The target is the autoproteolytic subunit of translesion error-prone DNA polymerase V from Caldimicrobium, possibly just one domain of it.

Target sequence: MELFLLGGITAGFPSQVEDTLFESISMEEWLIRNPASTYLVKVYGESMIEAGILPGDYVLVDRALTPRNGDIVVVRIEDEWTMKYFYRDEKGIRLKPANKRYPELIVSPEKEVEIFGVIVAVIRKYR

Starting nanobody, numbered sequentially like the target: QVQLQESGGGLVQAGGSLRLSCAASGISISLNRLAWYRQTPGKQRERIAIIYGQGVTSYVDSVKGRFTISRDDAKNTMYLQMNSLIPEDTAVYYCNLRDTLPRSRDSFWGRGTQVTVSS

Computed backbone of the complex, before any changes:
């Protein structure tokens, strides 16, 4: 399914809207790079509210992507699913919350951590 | 039927190297978490290295800098390169695959391969 991509709309003071060539975009092709490894996941918790991911949102998660610093990953920690920022440095891998109610975790083989995938998009419907 | 088969173990002198392999059949290792465990007699099995489906690796302190876990998804095989071996590395080494799909808790084990490091 394709939609026409119209130019930009500024929030705030009125600005001149540019005439744009009509371009069409497939939402699936735009949002989903690896369909065979991408999953739609509904968000129920508040672990990432400070990153703008709210309960009731949906996220697209790609299992095949290698996490980079600052990526948001879906992980299972002690049999509980959650989302964290991923960071790697010379000291190791850290999973940081975007909600101060949730703990930071240093990844090690002694801990029960599974990495499911990298969040590539957030989808929030208002209607 | 899922099977994991370790190979590459044996006797080696301290300071030496070995490369362990774990070949999987009946399941693709792609996107799944793989790990090496080891066990000495009278002790619990210890997870020493993990490689996640996305290529992220993690090691216990006792093997960091000496051991390297890797995967070749095209060959459906995981490896453990063990360098600078010490007698304390003597153990049976097991490969482990964990399915990381939602709601899955499936875990599969190899039969183990003996590594003996002589002083």
């Amino acid at each position: 399914m394709e939609l026409f991509l119209l130019g930009g709309i500024t929030a705030g003071f009125p600005s001149q809207v540019e005439d744009t060539l009509f371009e069409s975009i497939s939402m699936e092709e735009w949002l989903i790079r690896n369909p065979a490894s991408t999953y739609l996941v509904k968000v129920y918790g508040e672990s990432m509210i400070e990153a703008g991911i709210l309960p009731g949102d949906y996220v697209l998660v790609d299992r095949a992507l290698t996490p980079r610093n600052g990526d948001i990953v879906v992980v299972r920690i002690e049999d509980e699913w959650t989302m964290k920022y991923f960071y790697r440095d010379e000291k190791g891998i850290r999973l940081k919350p975007a909600n101060k109610r949730y703990p930071e975790l240093i990844v090690s083989p002694e801990k029960e951590v599974e990495i499911f995938g990298v969040i590539v998009a957030v989808i929030r419907k208002y209607r | 039927q899922v099977q994991l088969q370790e190979s590459g173990g044996g006797l080696v002198q301290a300071g030496g190297s070995l490369r362990l392999s774990c070949a999987a059949s009946g399941i693709s290792i792609s996107l799944n978490r793989l790990a090496w465990y080891r066990q000495t007699p009278g002790k619990q099995r210890e997870r020493i290295a993990i490689i996640y489906g996305q290529g992220v690796t993690s090691y216990v302190d006792s093997v960091k800098g000496r051991f390297t876990i890797s995967r070749d998804d095209a060959k459906n095989t995981m490896y453990l390169q063990m360098n600078s071996l010490i007698p304390e590395d003597t153990a049976v080494y097991y490969c482990n695959l964990r399915d990381t799909l939602p709601r899955s808790r499936d875990s599969f084990w190899g039969r183990g391969t003996q590594v003996t490091v002589s002083s």

All structures and outcomes here are computed predictions, and none has been measured in a lab.

What does T100N do in the binder's CDR3, where T100 hydrogen-bonds to the target's R63? The replacement is predicted to be neutral, so the starting design stays. N100 bonds to R63 through its own backbone and also reaches the backbone of target I115, while binder L101 loses its packing against R63. One small polar residue seems able to stand in for another here.

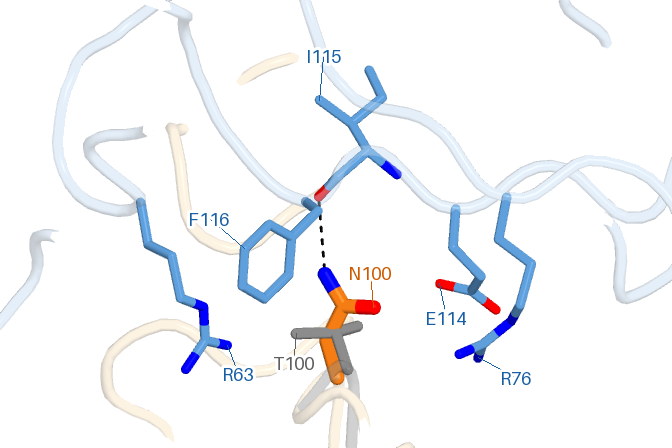
T100N near target R63, R76, E114, I115 and F116, with the old side chain gray, the new one orange and target residues blue. Throughout, dashed lines are the polar contacts of just the one model drawn; the description keeps to bonds found in a majority of the models.

What if the same threonine, with its bond to target R63, is changed by T100E? This mutant ranks worse and is dropped. The bond disappears, binder L101 again leaves R63, and E100 sits close to target E114. A glutamate might seem a natural partner for arginine, but repulsion from the neighboring acid probably counts for more.

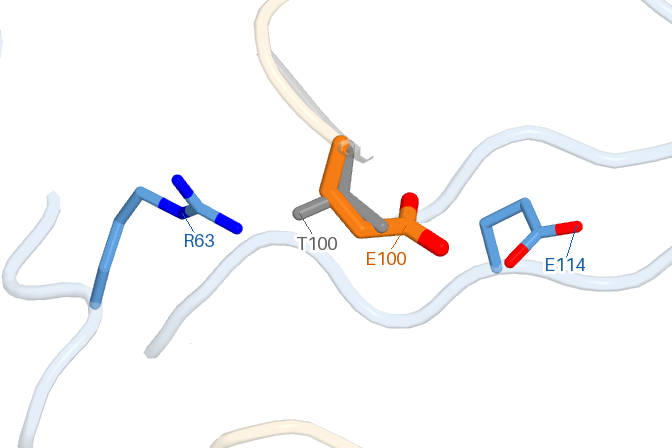
T100E with target R63 and E114.

How does V56S+S58A fare in CDR2? Binder V56 rests against the target's P67, F86, I93 and I115, and S58 against P109. The pair is predicted to be highly deleterious, and the starting design is kept. The mutant has no reliable docked position. Putting a small polar serine against a hydrophobic patch is a plausible cause, though the two replacements cannot be judged separately.

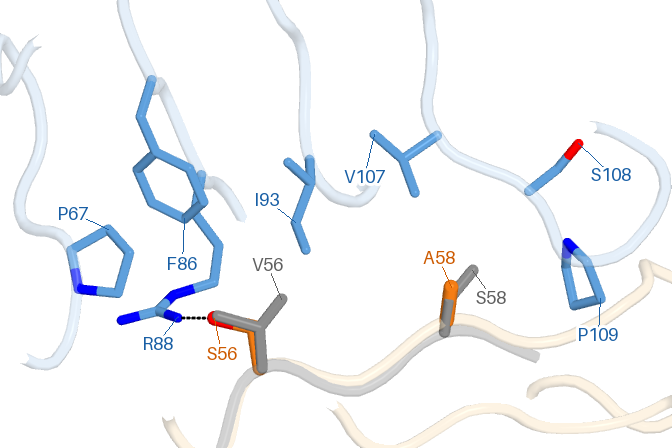
V56S+S58A with target P67, F86, R88, I93, V107, S108 and P109.

And V56N+R105K, which changes that same valine along with a CDR3 arginine that forms a salt bridge with target D79? It ranks far worse and is set aside. Again the binder cannot be placed with confidence. Lysine keeps the positive charge, whereas asparagine brings a polar amide to a greasy surface, so suspicion falls on position 56 without being proof.

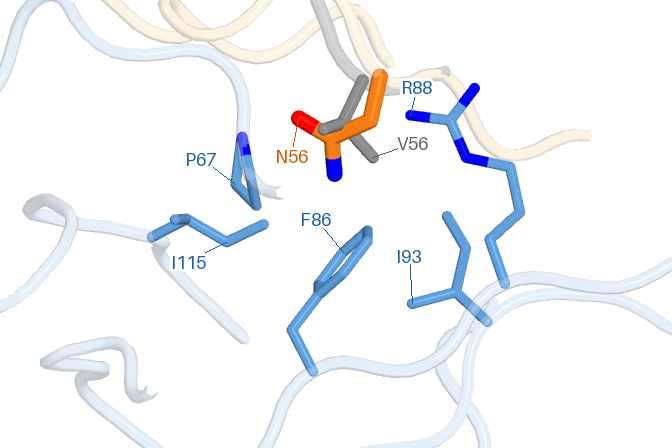
V56N, laid onto the earlier design's pose, with target P67, F86, R88, I93 and I115.

What happens with V56L, at the valine touching target P67, F86, I93 and I115? This is predicted to boost binding, and the mutant becomes the best design so far. L56 keeps the first three partners and reaches R88 in place of I115. Elsewhere, binder R33 switches its salt bridge from target E114 to E112, and binder Y52 stops packing against V113. The longer hydrophobic side chain probably fills the patch better.

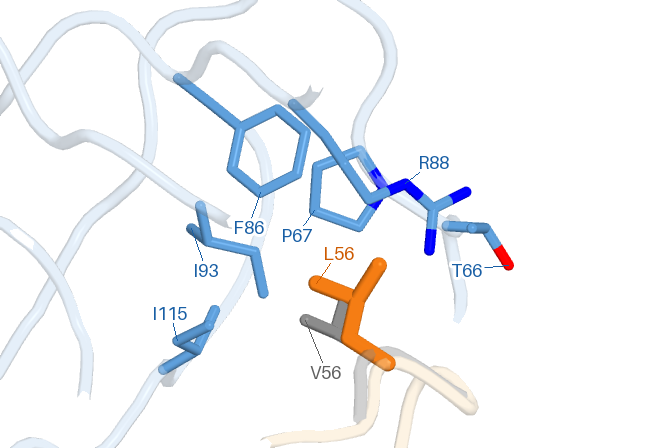
V56L with target T66, P67, F86, R88, I93 and I115.

What is the effect of Q54T in CDR2? Binder Q54 hydrogen-bonds to the backbones of target R63, I115 and F116, lies against L65 and P67, and bonds to T66 through its own backbone. The replacement is predicted to be very harmful and is not kept. Of those contacts, T54 retains only T66 and P67. Threonine is likely too short to imitate glutamine's amide, which ties together two separate stretches of the target chain.

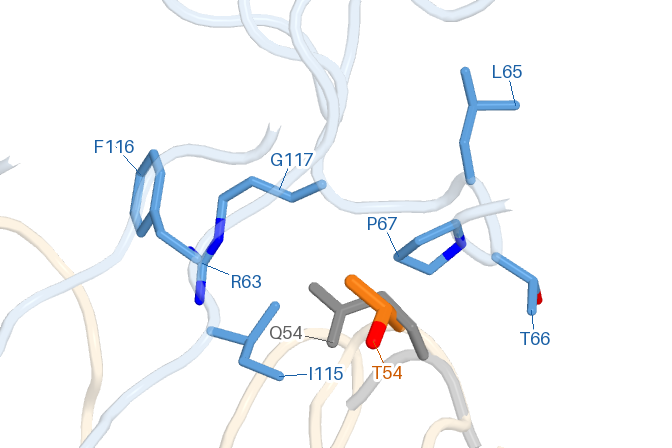
Q54T with target R63, L65, T66, P67, I115, F116 and G117.

How does L101M change things, at a CDR3 leucine that leans on the target's Y39 and R63? The mutant ranks better and takes over as the best design so far. M101 has the same partners, but the adjacent binder P102 now touches target W81, and binder R33 returns from E112 to E114. Flexible methionine may let the loop settle more snugly, although the contacts explain the gain only partly.

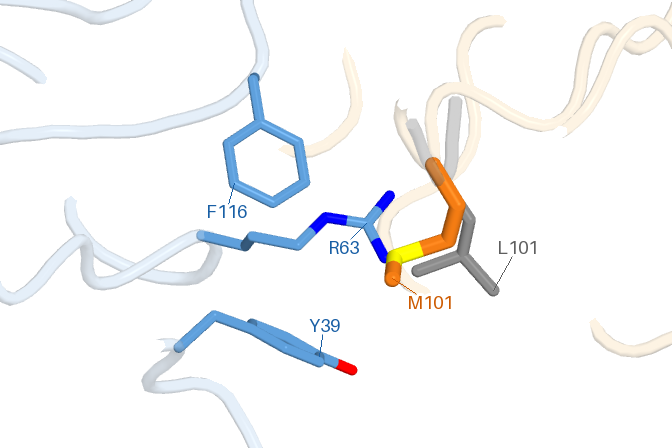
L101M with target Y39, R63 and F116.

What about Y52R in CDR2, where the tyrosine packs against target V107 and I115 and hydrogen-bonds to the backbone of V113? It is predicted to diminish binding sharply, so tyrosine stays. R52 finds no lasting partner, and binder R47 in the framework loses its bond to the backbone of target K111. A flexible, charged chain is presumably a poor substitute for a flat ring on this nonpolar surface.

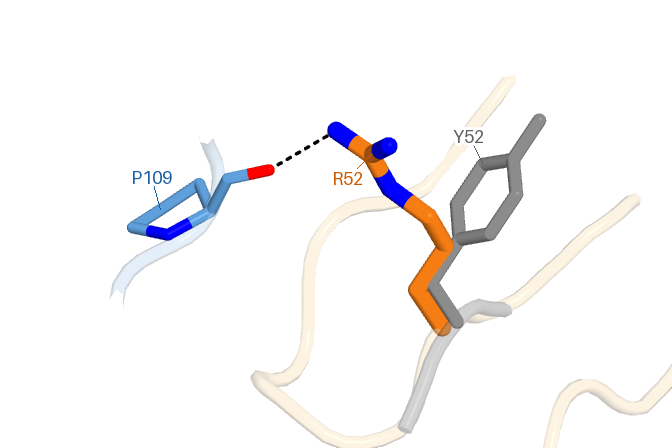
Y52R with target P109, the old binder laid onto the new pose.

Where does Q54R+T100S lead? Binder Q54 holds its network of bonds to the target backbone, while T100 bonds to target R63 and touches E114. The combination ranks far worse and is discarded. No dependable pose emerges. Given the result with Q54T, losing the glutamine is the likelier cause, but this mutant alone cannot show that.

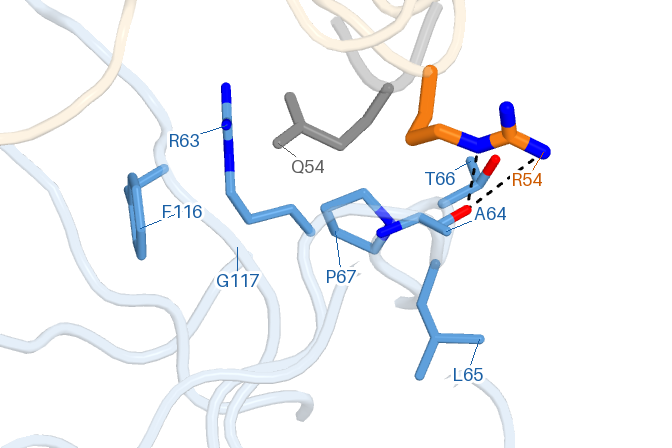
Q54R with target R63, A64, L65, T66, P67, F116 and G117.

What comes of R98K, at a CDR3 arginine that makes salt bridges with the target's E112 and E114? The predicted effect is neutral, and R98 is retained. K98 keeps the bridge to E114, loses the one to E112 and lies near the like charge of target R76. A positive charge paired with E114 may be enough here.

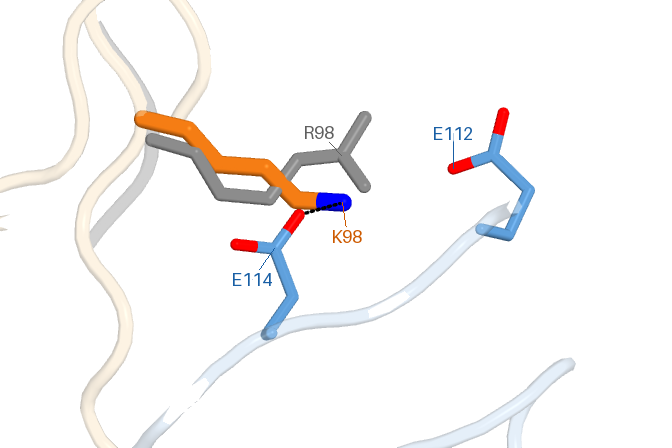
R98K with target E112 and E114.

How does R33T+S58V perform? In the binder's CDR1, R33 forms a salt bridge with target E114; in CDR2, S58 bonds to the backbone of target V107 and touches P109. The pair is predicted to be beneficial, and both replacements enter the best design so far. T33 hydrogen-bonds to E114 and packs against it, while V58 lies along V107, S108 and P109. A compact polar contact and broader nonpolar packing could each help, and their shares are unknown.

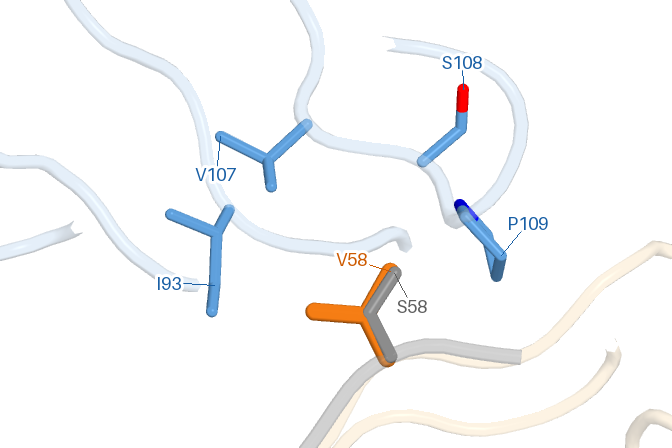
S58V with target I93, V107, S108 and P109.

What does Y52V do, now that the tyrosine bonds to the backbone of target V113 and rests on E114 and I115? This mutant ranks far worse and is not carried forward. V52 makes only a backbone-to-backbone bond with I115. Binder Q54 also loses its bonds to target R63 and I115 and its packing on P67, which suggests that the large ring helps hold CDR2 in position.

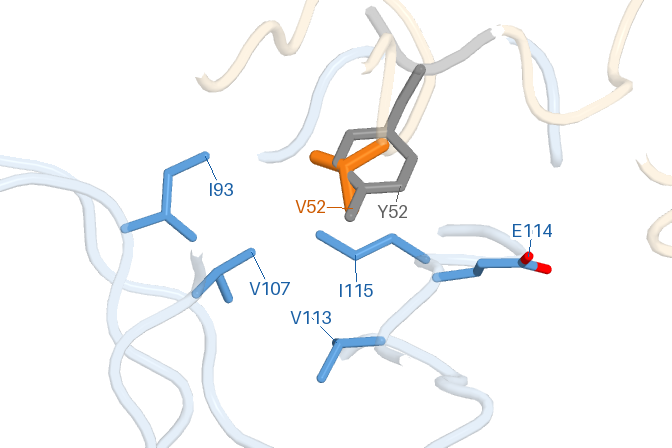
Y52V with target I93, V107, V113, E114 and I115.

What about T100S by itself, at the threonine bonded to target R63? It is predicted to be harmless but no improvement, so T100 remains. S100 only grazes target R63, W81, E114 and F116. The bond to R63 therefore looks dispensable, which points further toward Q54R as the trouble in Q54R+T100S.

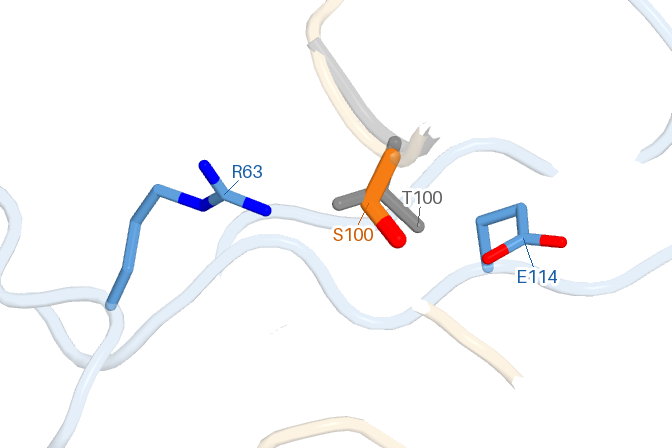
T100S with target R63 and E114.

How does L56M compare, where the binder's leucine sits against target P67, F86, R88 and I93? The two rank about equally, and leucine is kept. M56 touches all of these and adds I115. The patch seems to accept either medium-sized hydrophobic side chain, and an extra contact does not necessarily bring a gain.

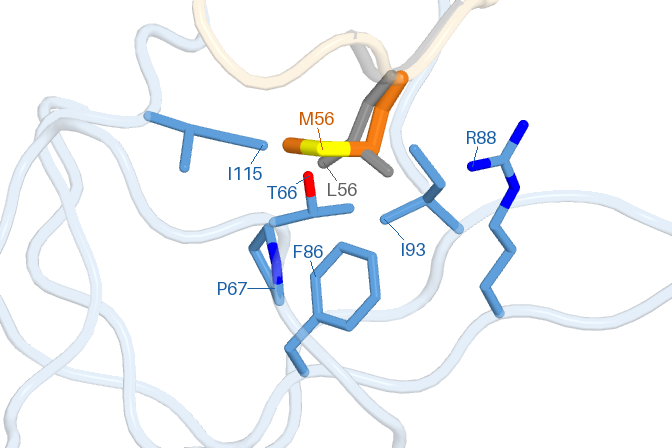
L56M with target T66, P67, F86, R88, I93 and I115.

What follows from L31D+L56F? Binder L31 in CDR1 packs against target R63 and A64 and bonds to R63 through its backbone, while L56 occupies the patch around target F86. The pair is predicted to be strongly deleterious and is dropped. D31 hardly reaches R63. F56 keeps leucine's partners and adds T66, but binder Q54 loses R63 and L65, and Y52 comes away from I115. Lost packing at 31, crowding by the ring at 56, or both could be responsible.

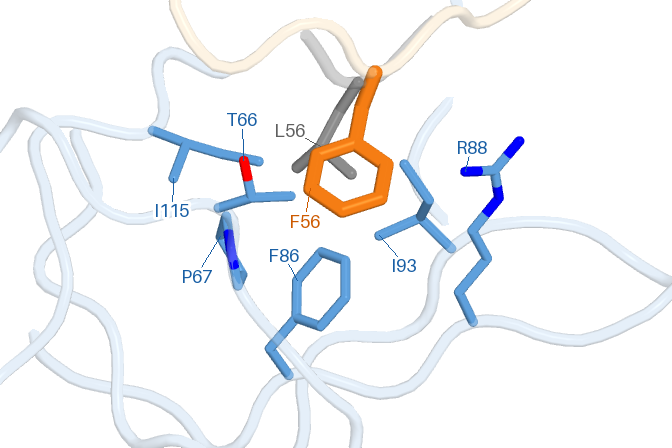
L56F with target T66, P67, F86, R88, I93 and I115.

What does R105K do alone, given that this binder arginine now sits near the like charge of target R76 and no longer bridges to D79? The ranking is essentially unchanged, and R105 stays. K105 merely brushes D79. This position seems to contribute little, which supports V56N as the harmful part of V56N+R105K, although the surrounding design has since changed.

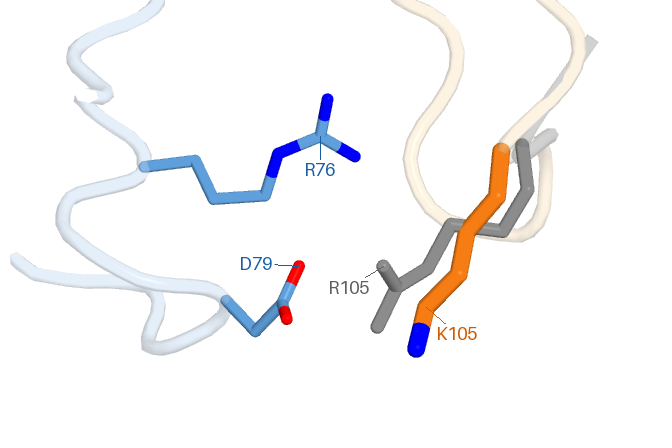
R105K with target R76 and D79.

How does Y52R+V58R turn out, with binder Y52 lying on the target's V113 to I115 strand and V58 on V107, S108 and P109? It ranks far worse, leaving the best design so far in place. The prediction settles on no trustworthy pose. Y52R was already damaging alone and may account for this, so little can be concluded about V58R.

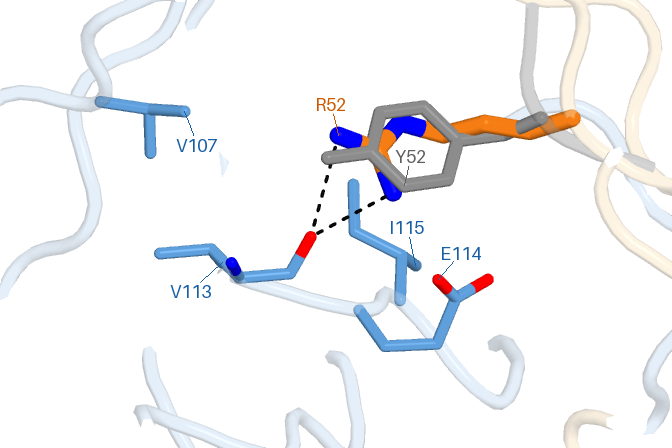
Y52R with target V107, V113, E114 and I115.

And Y52I, at the tyrosine that bonds to the backbone of target V113 and packs against E114 and I115? A large loss of binding is predicted, and tyrosine is retained. I52 touches only I115, and binder I50 loses its contact with target P109. With arginine and valine faring similarly, hydrophobicity alone appears insufficient: the site probably needs the ring's breadth, its hydroxyl, or both.

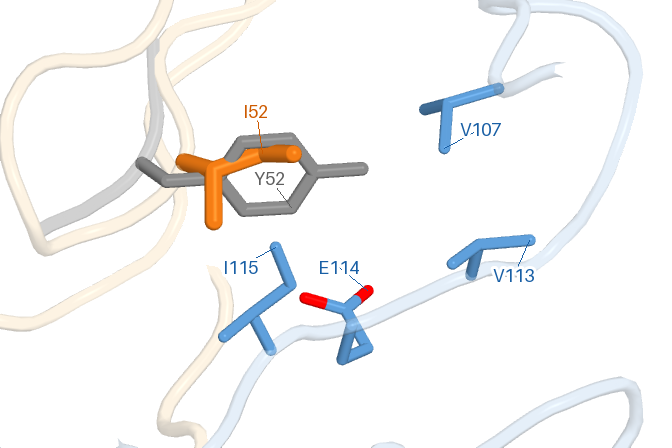
Y52I with target V107, V113, E114 and I115.

The best design overall carries R33T+V56L+S58V+L101M. It ranks far better than the starting nanobody, and its interface is predicted with confidence.

Final sequence: QVQLQESGGGLVQAGGSLRLSCAASGISISLNTLAWYRQTPGKQRERIAIIYGQGLTVYVDSVKGRFTISRDDAKNTMYLQMNSLIPEDTAVYYCNLRDTMPRSRDSFWGRGTQVTVSS

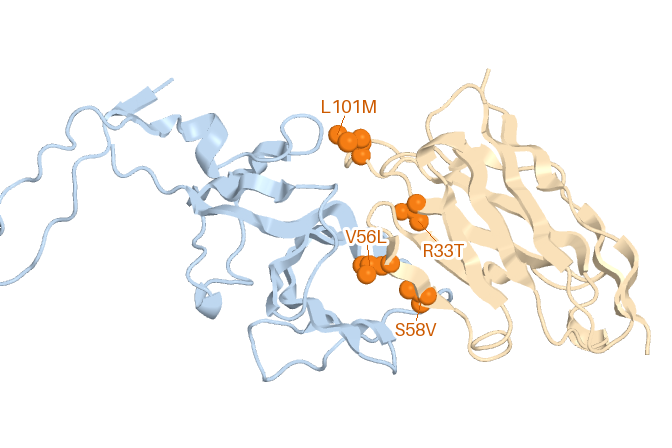
The whole final complex, with the target pale blue, the binder pale orange and the side chains that differ from the start as orange spheres.

So what does this target want from a binder? The predictions favor an interface centered on CDR2. Binder Y52 supplies a ring and a hydrogen bond along the target's V113 to I115 strand, and Q54 supplies an amide that reaches the backbones of target R63, I115 and F116. Every mutant that changed either ranked far worse. Binder position 56 does best with leucine or methionine against target P67, F86, R88 and I93.

Around that core, the predictions favor methionine at binder position 101, against target Y39 and R63, and the pairing of T33, at target E114, with V58, along target V107 to P109. Binder R47, I50 and V60 also gather around target P109, but were never varied. There is more latitude in CDR3: arginine and lysine rank alike at 98 and 105, as do threonine, serine and asparagine at 100.

The predictions argue against arginine or branched aliphatic residues at binder position 52, a shorter side chain at 54, and glutamate at 100, next to the target's E114. Polar residues at 56, arginine at 54 and the L31D+L56F pair also look best avoided, though that evidence comes only from combined replacements.